# A nanobody against a DUF1330 domain-containing protein

The starting design is a nanobody (VHH) that sits across a helix and neighbouring strands of its target, a DUF1330 domain-containing protein from Bacteroidota. All structures and binding outcomes here are computed predictions, not measurements.

Target sequence: MSEEKAILVINAIVNKENMAEVPVYLENIMPVFAKNGGKPVGRYKTVQQLEGIDSPEMIAIFEFESVDVINTMINGADFTNLSDLRARVFDKLNMVICTEL

Starting design: QVQLVESGGGLVQAGGSLRLSCAVSGRTDAIAAVGWFRQAPGKEREFVATIISSDGRTLYADSVKGRFTISRDTAKNMVFLQMNSLKIEDTALYYCAVALMLVESRLHYADVYDYWGQGTQVTVSS

This is the structural model for those sequences.
Amino acid sequence: MSEEKAILVINAIVNKENMAEVPVYLENIMPVFAKNGGKPVGRYKTVQQLEGIDSPEMIAIFEFESVDVINTMINGADFTNLSDLRARVFDKLNMVICTEL
Amino acid sequence: QVQLVESGGGLVQAGGSLRLSCAVSGRTDAIAAVGWFRQAPGKEREFVATIISSDGRTLYADSVKGRFTISRDTAKNMVFLQMNSLKIEDTALYYCAVALMLVESRLHYADVYDYWGQGTQVTVSS
């Protein structure tokens, strides 16, 4: 279980008044992911919502060595020290840990 | 933040050469790739070349392969575009741009670049 690769899926809605700070967040979060072995798989922007509500505006997908690595990173100071910045940049931020089927 | 300043554009005869420079400053440690794009009047921005920060690998548009070379000087935080055998259709405003997230298969798309310079004009005459 812990040796299975894990996928971190991130969905976000940006605070419209802080759009220019999205790259500032990326500057700070990408080194944290890289330090923990995170590799980007995809970066997407929403074109059209087909069903539901609260469509994300951007989606990013990362691969990590295990679920345990992601949990350790999320609870670590490097990640948690960015909480105020995350809250300022994003109106909504959804992160889920997945494994492949 | 990252700031980008292009230089080296100008007027050149077809068959000639120019070297563009991109001075990169700010959070240079966060840069995953630096690319060059160009935009002719009335057209969308077109990918030209990119260089990956971690290992120096390069990507080129088919239209410029063999004629253009992207390179870097890491000590000076400079990225260069050497343009040889210039053609009239190379006339455009040339931009350097920075990607903060490396999705290598997507580096030819402008949308994955997070910071952009103001552009430098290249005009190729007959």
């Amino acid at each position: 279980m812990s040796e299975e690769k894990a996928i971190l899926v991130i969905n976000a809605i940006v605070n419209k008044e802080n759009m220019a700070e999205v790259p500032v967040y990326l500057e700070n979060i990408m080194p944290v992911f890289a330090k923990n072995g995170g590799k980007p798989v995809g970066r997407y922007k929403t074109v059209q919502q087909l069903e539901g509500i609260d469509s994300p505006e951007m989606i990013a997908i990362f691969e990590f060595e295990s679920v345990d690595v992601i949990n350790t990173m999320i609870n670590g100071a490097d990640f948690t020290n960015l909480s105020d910045l995350r809250a300022r940049v994003f109106d909504k931020l959804n992160m889920v840990i997945c494994t492949e089927l | 933040q990252v700031q980008l300043v292009e230089s080296g554009g100008g007027l050149v005869q077809a068959g000639g050469s120019l070297r563009l420079s991109c001075a990169v400053s700010g959070r240079t440690d966060a840069i995953a790739a630096v690319g060059w794009f160009r935009q002719a009047p009335g057209k969308e921005r077109e990918f030209v070349a990119t260089i990956i920060s971690s290992d120096g690998r390069t990507l080129y548009a088919d239209s410029v392969k063999g004629r253009f070379t992207i390179s870097r000087d890491t000590a000076k935080n400079m990225v260069f575009l050497q343009m040889n055998s210039l053609k009239i259709e190379d006339t455009a405003l040339y931009y350097c741009a920075v990607a903060l997230m490396l999705v290598e298969s997507r580096l030819h798309y402008a949308d994955v670049y997070d910071y952009w310079g103001q552009g430098t004009q290249v005009t190729v005459s007959s």

Residues are numbered sequentially along each chain, not by an antibody scheme.

On the helix, the binder's CDR3 loop places L100 against target P23, L26 and E27, while binder Y115 touches target P23 and hydrogen-bonds to E27. CDR1 residues R27 and A30 and framework Q1 also meet target E27. Toward the strands, binder M101 nestles among target M30, P40, R43 and F62, and binder V103 rests on target G42. Binder D111 and D114 form salt bridges with target K45 and R43, respectively.

Each variant is made from the running best, initially this design, and compared with it.

## 1. L102T

Is binding worse or better with the CDR3 replacement L102T?

Prediction: Worse. Both leucine and threonine only graze target P40, but their neighbours shift. Binder M101 trades target P40 for A60 and gains a backbone hydrogen bond to R43, while binder V112 loses its own and V103 leaves target G42. Position 102 may therefore act through loop shape.

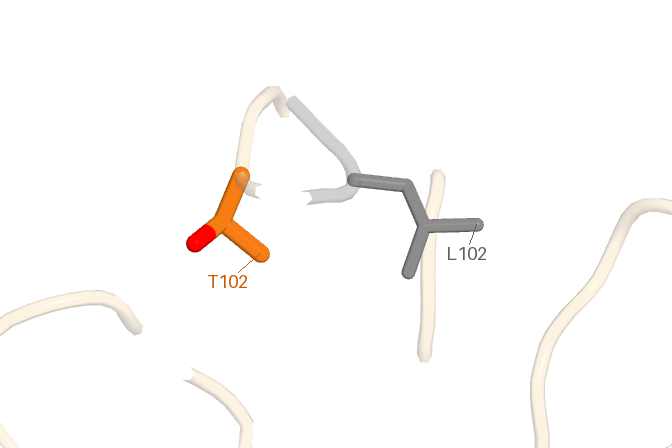
L102T, with no target residue near enough to draw; close-ups show old side chains in gray, new ones in orange and target residues in blue. The close-ups each come from a single predicted structure, whose polar contacts are dashed; only those that persist from model to model count as bonds in the text.

## 2. R27L

Does R27L, in CDR1, make the association less stable?

Prediction: Yes, far less stable. Arginine lies against target E27 and hydrogen-bonds to its backbone and to N28. The variant cannot be placed reliably, plausibly because a short, nonpolar side chain suits this polar, acidic patch poorly.

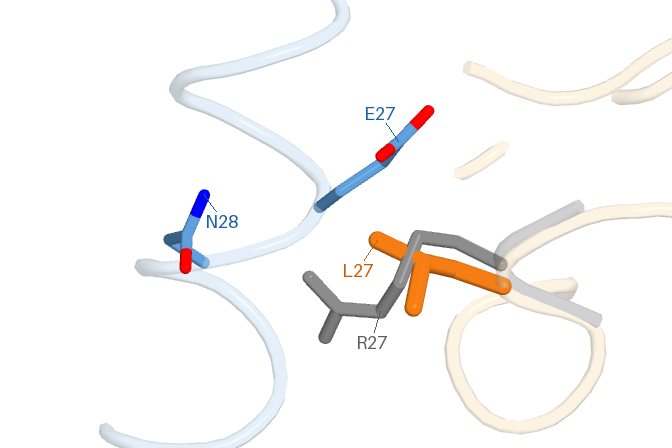
R27L beside target E27 and N28.

## 3. M101F

Should we expect M101F, in CDR3, to boost binding?

Prediction: No, expect a decline. Phenylalanine keeps methionine's contacts with target M30, P40, R43 and F62 and adds G42 and A60, but binder V112 loses its backbone hydrogen bond to target R43. The rigid ring may fit less comfortably than a flexible chain, despite touching more.

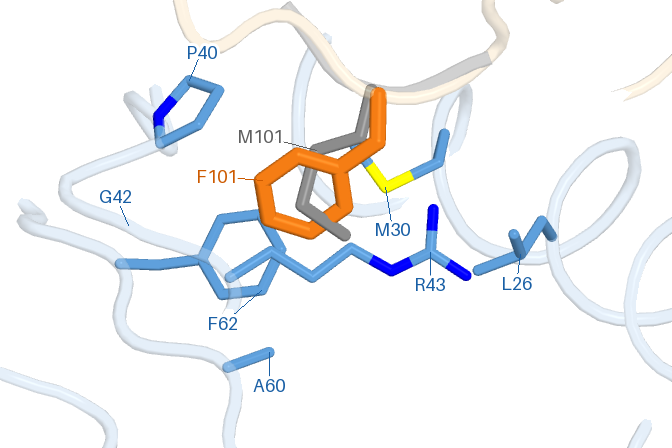
M101F among target M30, P40, G42, R43, A60 and F62.

## 4. D111L and D114G

Is the interaction likely to be reinforced by D111L and D114G in CDR3?

Prediction: No, it is likely to be severely undermined. The replacements remove the carboxylates that pair with target K45 and R43, and no dependable binding arrangement emerges. Lost charge pairing is a reasonable explanation, though the two effects cannot be separated.

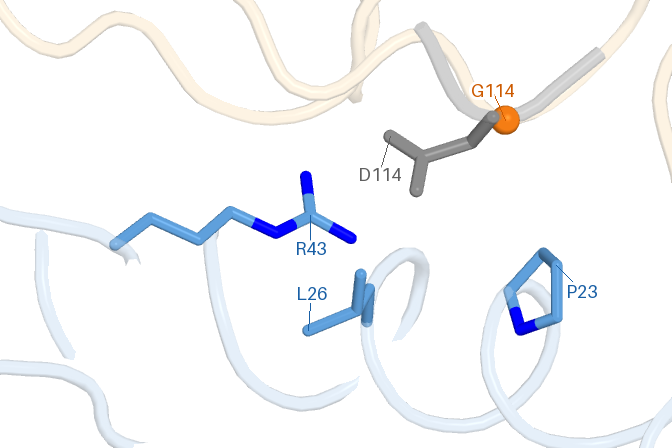
D114G laid onto the earlier design's pose, near target P23, L26 and R43.

## 5. L100Y and Y115R

Is binding worse or better with L100Y and Y115R in CDR3?

Prediction: Better. Binder Y100 keeps leucine's contacts with target P23, L26 and E27 and adds a hydrogen bond to E27. Binder R115 still touches target P23 and forms a salt bridge to E27 in place of tyrosine's hydrogen bond.

Elsewhere, binder V2 gains a backbone hydrogen bond to target E27, while binder R27 and V112 lose their bonds to target E27 and R43, respectively. Better pairing with the glutamate may explain the gain, but neither replacement earns the credit alone. Both carry forward in the new running best.

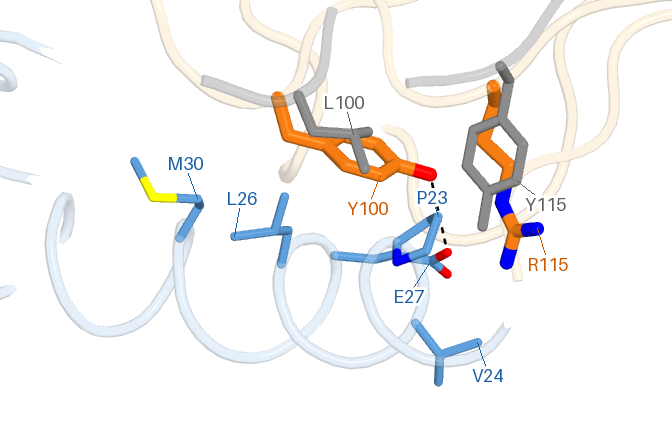
L100Y and Y115R beside target P23, L26 and E27.

## 6. L102I and R115K

Do L102I and R115K make the association less stable?

Prediction: Yes, stability falls. Isoleucine, like leucine, only brushes target P40. Lysine keeps the positive charge but holds no steady contact, whereas arginine reaches target P23 and E27. Arginine's longer reach and forked tip may matter, although L102I could also contribute.

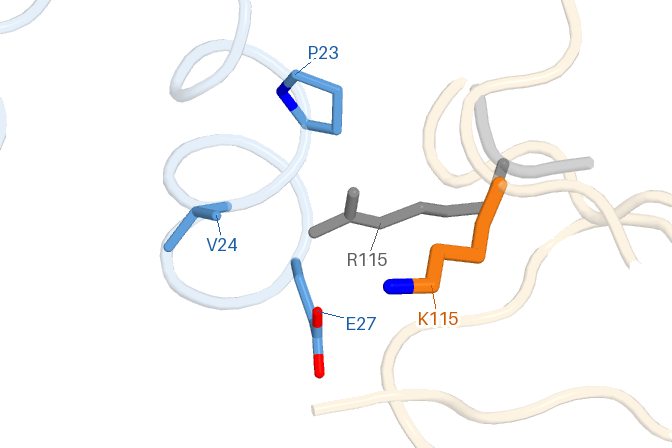
R115K near target P23, V24 and E27.

## 7. L102M and D114Y

Should we expect a boost from L102M and D114Y?

Prediction: No, expect a steep decline. Binder L102 has little target contact to lose, but D114 supplies a salt bridge to target R43 that a bulky, neutral tyrosine cannot make. That loss is the likelier cause, though the replacements come together and the variant's placement is uncertain.

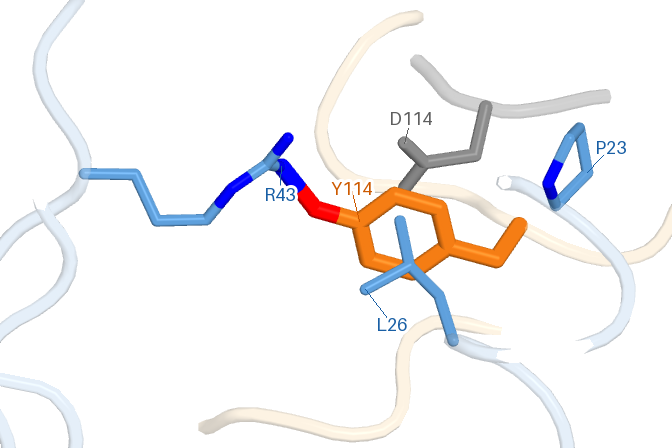
D114Y near target P23, L26 and R43.

## 8. Y100D and R115Y

Are Y100D and R115Y likely to reinforce the interaction?

Prediction: No, they probably weaken it greatly. No convincing complex emerges. In the running best's arrangement, aspartate would exchange the ring lying on the helix for a negative charge near target E27, while R115Y would remove the salt bridge to that same glutamate.

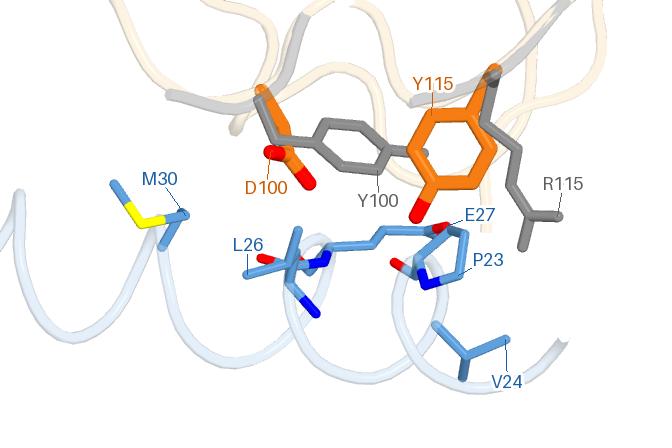
Y100D and R115Y laid onto the earlier design's pose, near target P23, L26 and E27.

## 9. Y100V and L102P

Is binding worse or better with Y100V and L102P?

Prediction: Far worse. Valine touches target L26, E27 and M30 but lacks tyrosine's contact with P23 and hydrogen bond to E27. Proline, like leucine, skims target P40, while binder M101 shifts from P40 to A60. The smaller side chain at 100, the constrained backbone at 102, or both could be responsible.

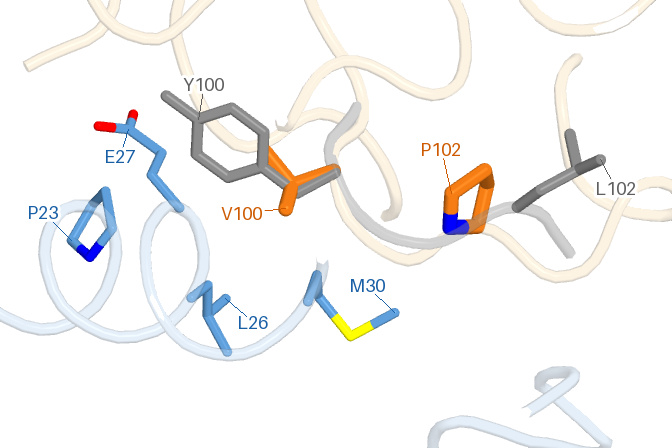
Y100V and L102P with target P23, L26, E27 and M30.

## 10. A30E

Does A30E, in CDR1, make the association less stable?

Prediction: Yes, much less stable. Alanine's methyl group sits against target E27 and P31, and with glutamate the binder finds no clear position. A longer, acidic side chain probably crowds the helix, repels target E27, or both.

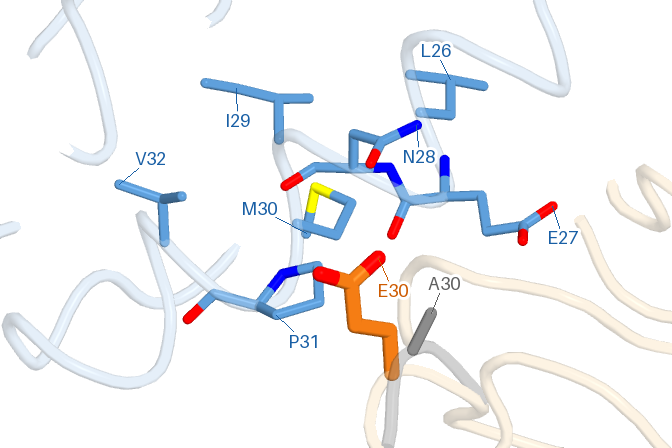
A30E laid onto the earlier design's pose, near target E27, M30 and P31.

## 11. V103I

Should we expect V103I, in CDR3, to boost binding?

Prediction: Yes, a boost is likely. Valine touches only target G42, whereas isoleucine also reaches P40 and R43. Because glycine has no side chain, it plausibly leaves room on the strand that the extra carbon helps fill. Binder V2 loses some contact with target E27, but V103I carries forward into the new running best.

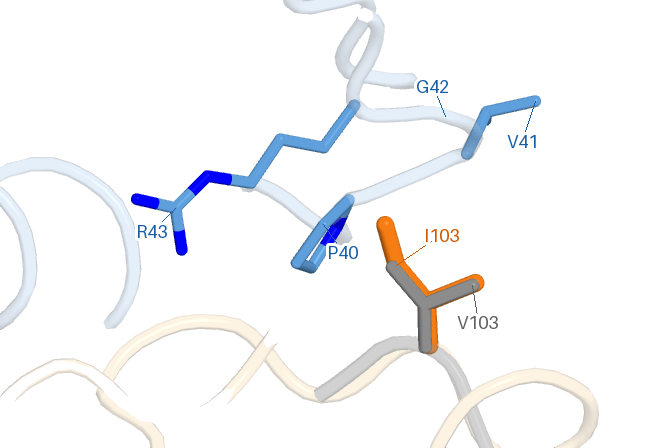
V103I against target P40, V41, G42 and R43.

## 12. I103G

Is the interaction likely to be reinforced by I103G?

Prediction: No, it is likely to be badly undermined. Glycine loses target P40 and scarcely reaches G42 and R43. New contacts from binder V2, R27 and M101 do not compensate, which suggests that this strand needs covering by a nonpolar side chain.

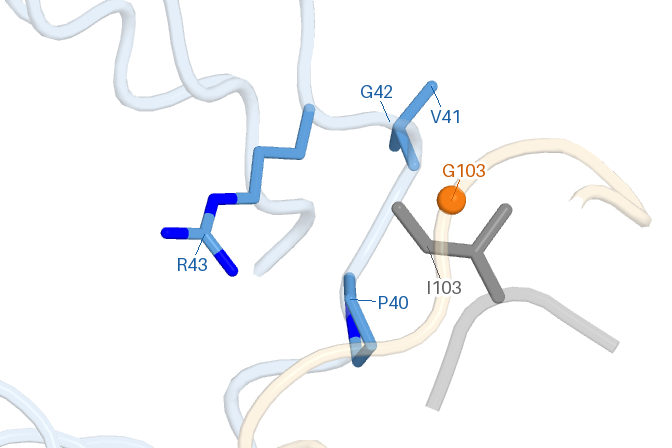
I103G beside target P40, V41, G42 and R43.

## 13. R27K

Is binding worse or better with R27K?

Prediction: Neither; it is about the same. Lysine gives up arginine's hydrogen bond to target N28 and lies against E27 and N28. A long, positive side chain may matter more here than that particular bond. The running best keeps R27.

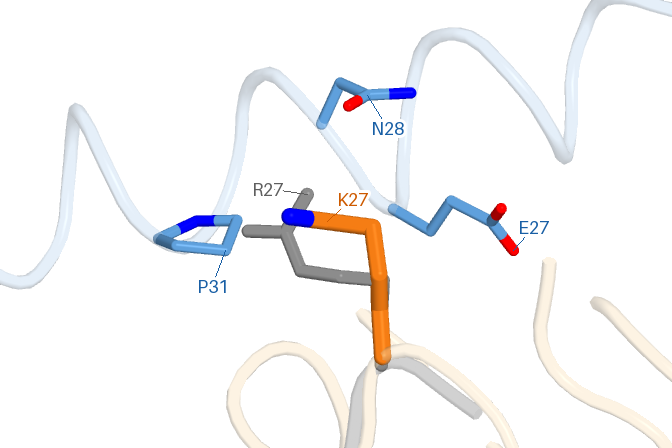
R27K beside target E27, N28 and P31.

## 14. R27S and Y100R

Do R27S and Y100R make the association less stable?

Prediction: Yes, by a wide margin. The modelled complex is too uncertain to show new contacts. Serine may be too short to reach target N28 as binder R27 does, and arginine at 100 may fail to reproduce the ring's fit on target P23, L26 and E27.

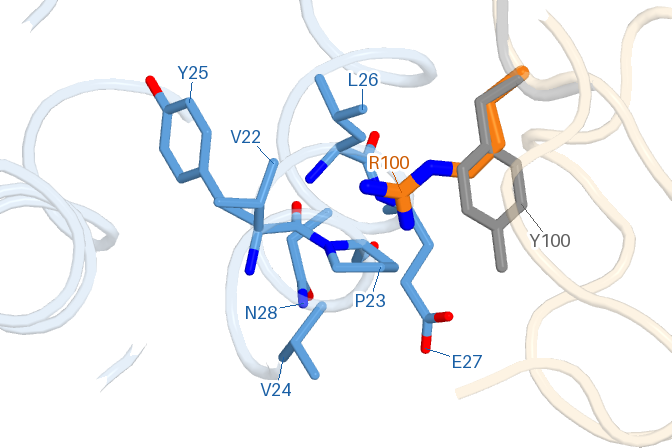
Y100R laid onto the earlier design's pose, near target P23, L26 and E27.

## 15. M101A and R115G

Should we expect M101A and R115G to strengthen binding?

Prediction: No, expect a large drop. Alanine is probably too small to fill methionine's space among target M30, P40, R43 and F62, and glycine cannot form the salt bridge to target E27. Either loss might explain why the variant has no well-defined placement.

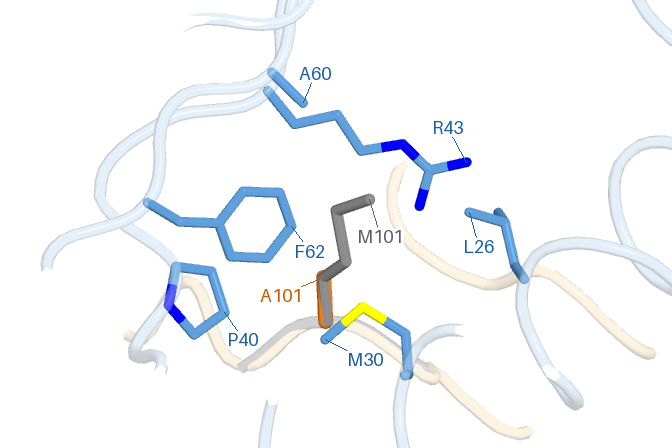
M101A laid onto the earlier design's pose, among target M30, P40, R43 and F62.

## 16. A30H and Y100K

Are A30H and Y100K likely to reinforce the interaction?

Prediction: No, a severe weakening is likely. How this variant sits is unresolved. Histidine may be too large for alanine's spot against target E27 and P31, while lysine lacks the flat surface that tyrosine offers target P23 and L26.

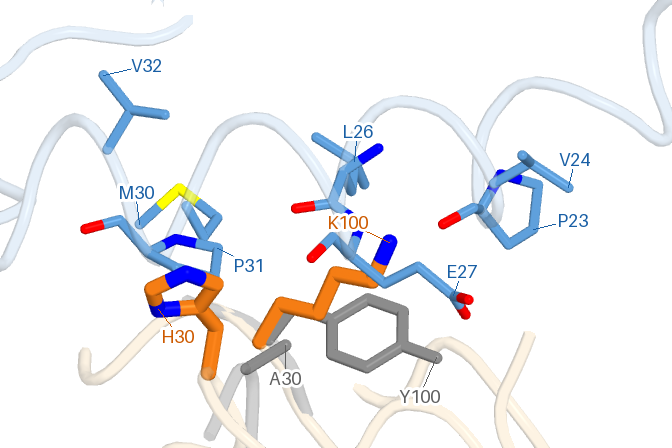
A30H and Y100K laid onto the earlier design's pose, near target P23, L26, E27 and P31.

## 17. D29G and Y100S

Is binding worse or better with D29G, in CDR1, and Y100S?

Prediction: Far worse. In the running best, D29 touches target P31 and Y100 lies along the helix; the variant yields no trustworthy arrangement. Glycine may loosen CDR1, and serine keeps a hydroxyl but lacks the ring that carries it toward target E27.

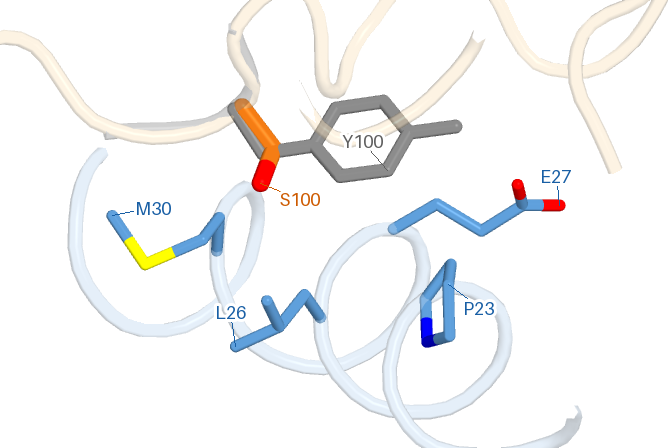
Y100S laid onto the earlier design's pose, near target P23, L26, E27 and M30.

## 18. R115Y

Does R115Y alone make the association less stable?

Prediction: Yes, far less stable. Tyrosine cannot form arginine's salt bridge with target E27, and the binder's position becomes uncertain. This isolates the value of R115 in the running best. Tyrosine does contact the target in the starting design, so its fit may depend on other residues, such as leucine rather than tyrosine at binder position 100.

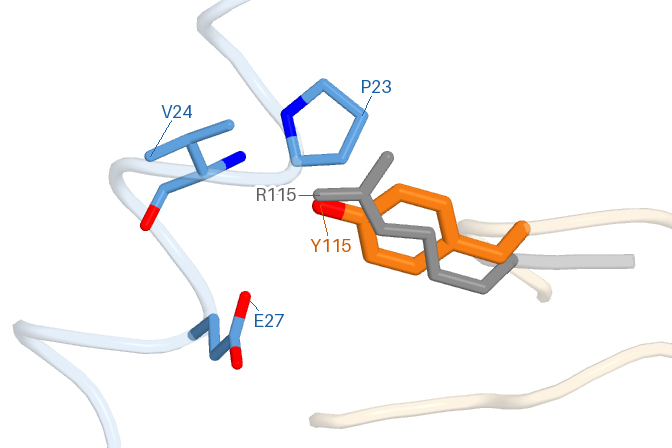
R115Y near target P23, V24 and E27.

## The final design

The overall best carries L100Y, V103I and Y115R. It is predicted to bind far better than the starting design, and its interface is modelled with confidence.

Final sequence: QVQLVESGGGLVQAGGSLRLSCAVSGRTDAIAAVGWFRQAPGKEREFVATIISSDGRTLYADSVKGRFTISRDTAKNMVFLQMNSLKIEDTALYYCAVAYMLIESRLHYADVYDRWGQGTQVTVSS

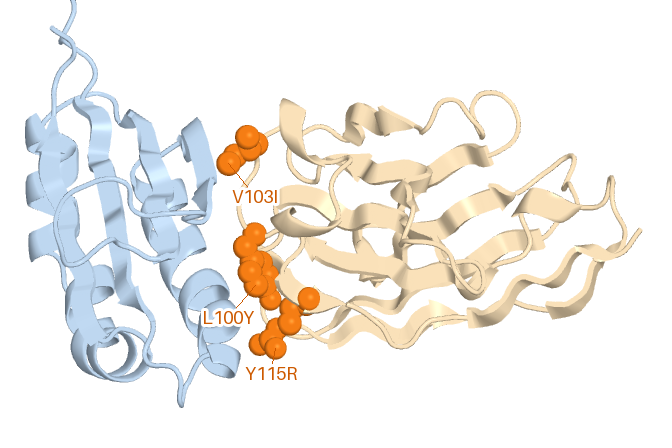
The final complex, with the target pale blue, the binder pale orange and the side chains that differ from the start as orange spheres.

## What this target wants from a binder

On the helix, the predictions favor surrounding target E27 with partners: a tyrosine at binder 100 that both packs and hydrogen-bonds, and an arginine at 115 that forms a salt bridge. In CDR1, they favor a small alanine at 30 and either arginine or lysine at 27.

Toward the strands, they favor flexible methionine over phenylalanine at binder 101, isoleucine at 103 to cover target P40, G42 and R43, and aspartate at binder 114 to pair with target R43. The preferences at 100 and 114 are less certain, since those positions change only alongside others.

The predictions argue against acidic side chains near target E27, leucine at binder 27, glycine at 103 and removing the salt bridges. They also favor leaving binder L102 alone: it hardly meets the target, yet even replacing it with threonine alone lowers predicted binding.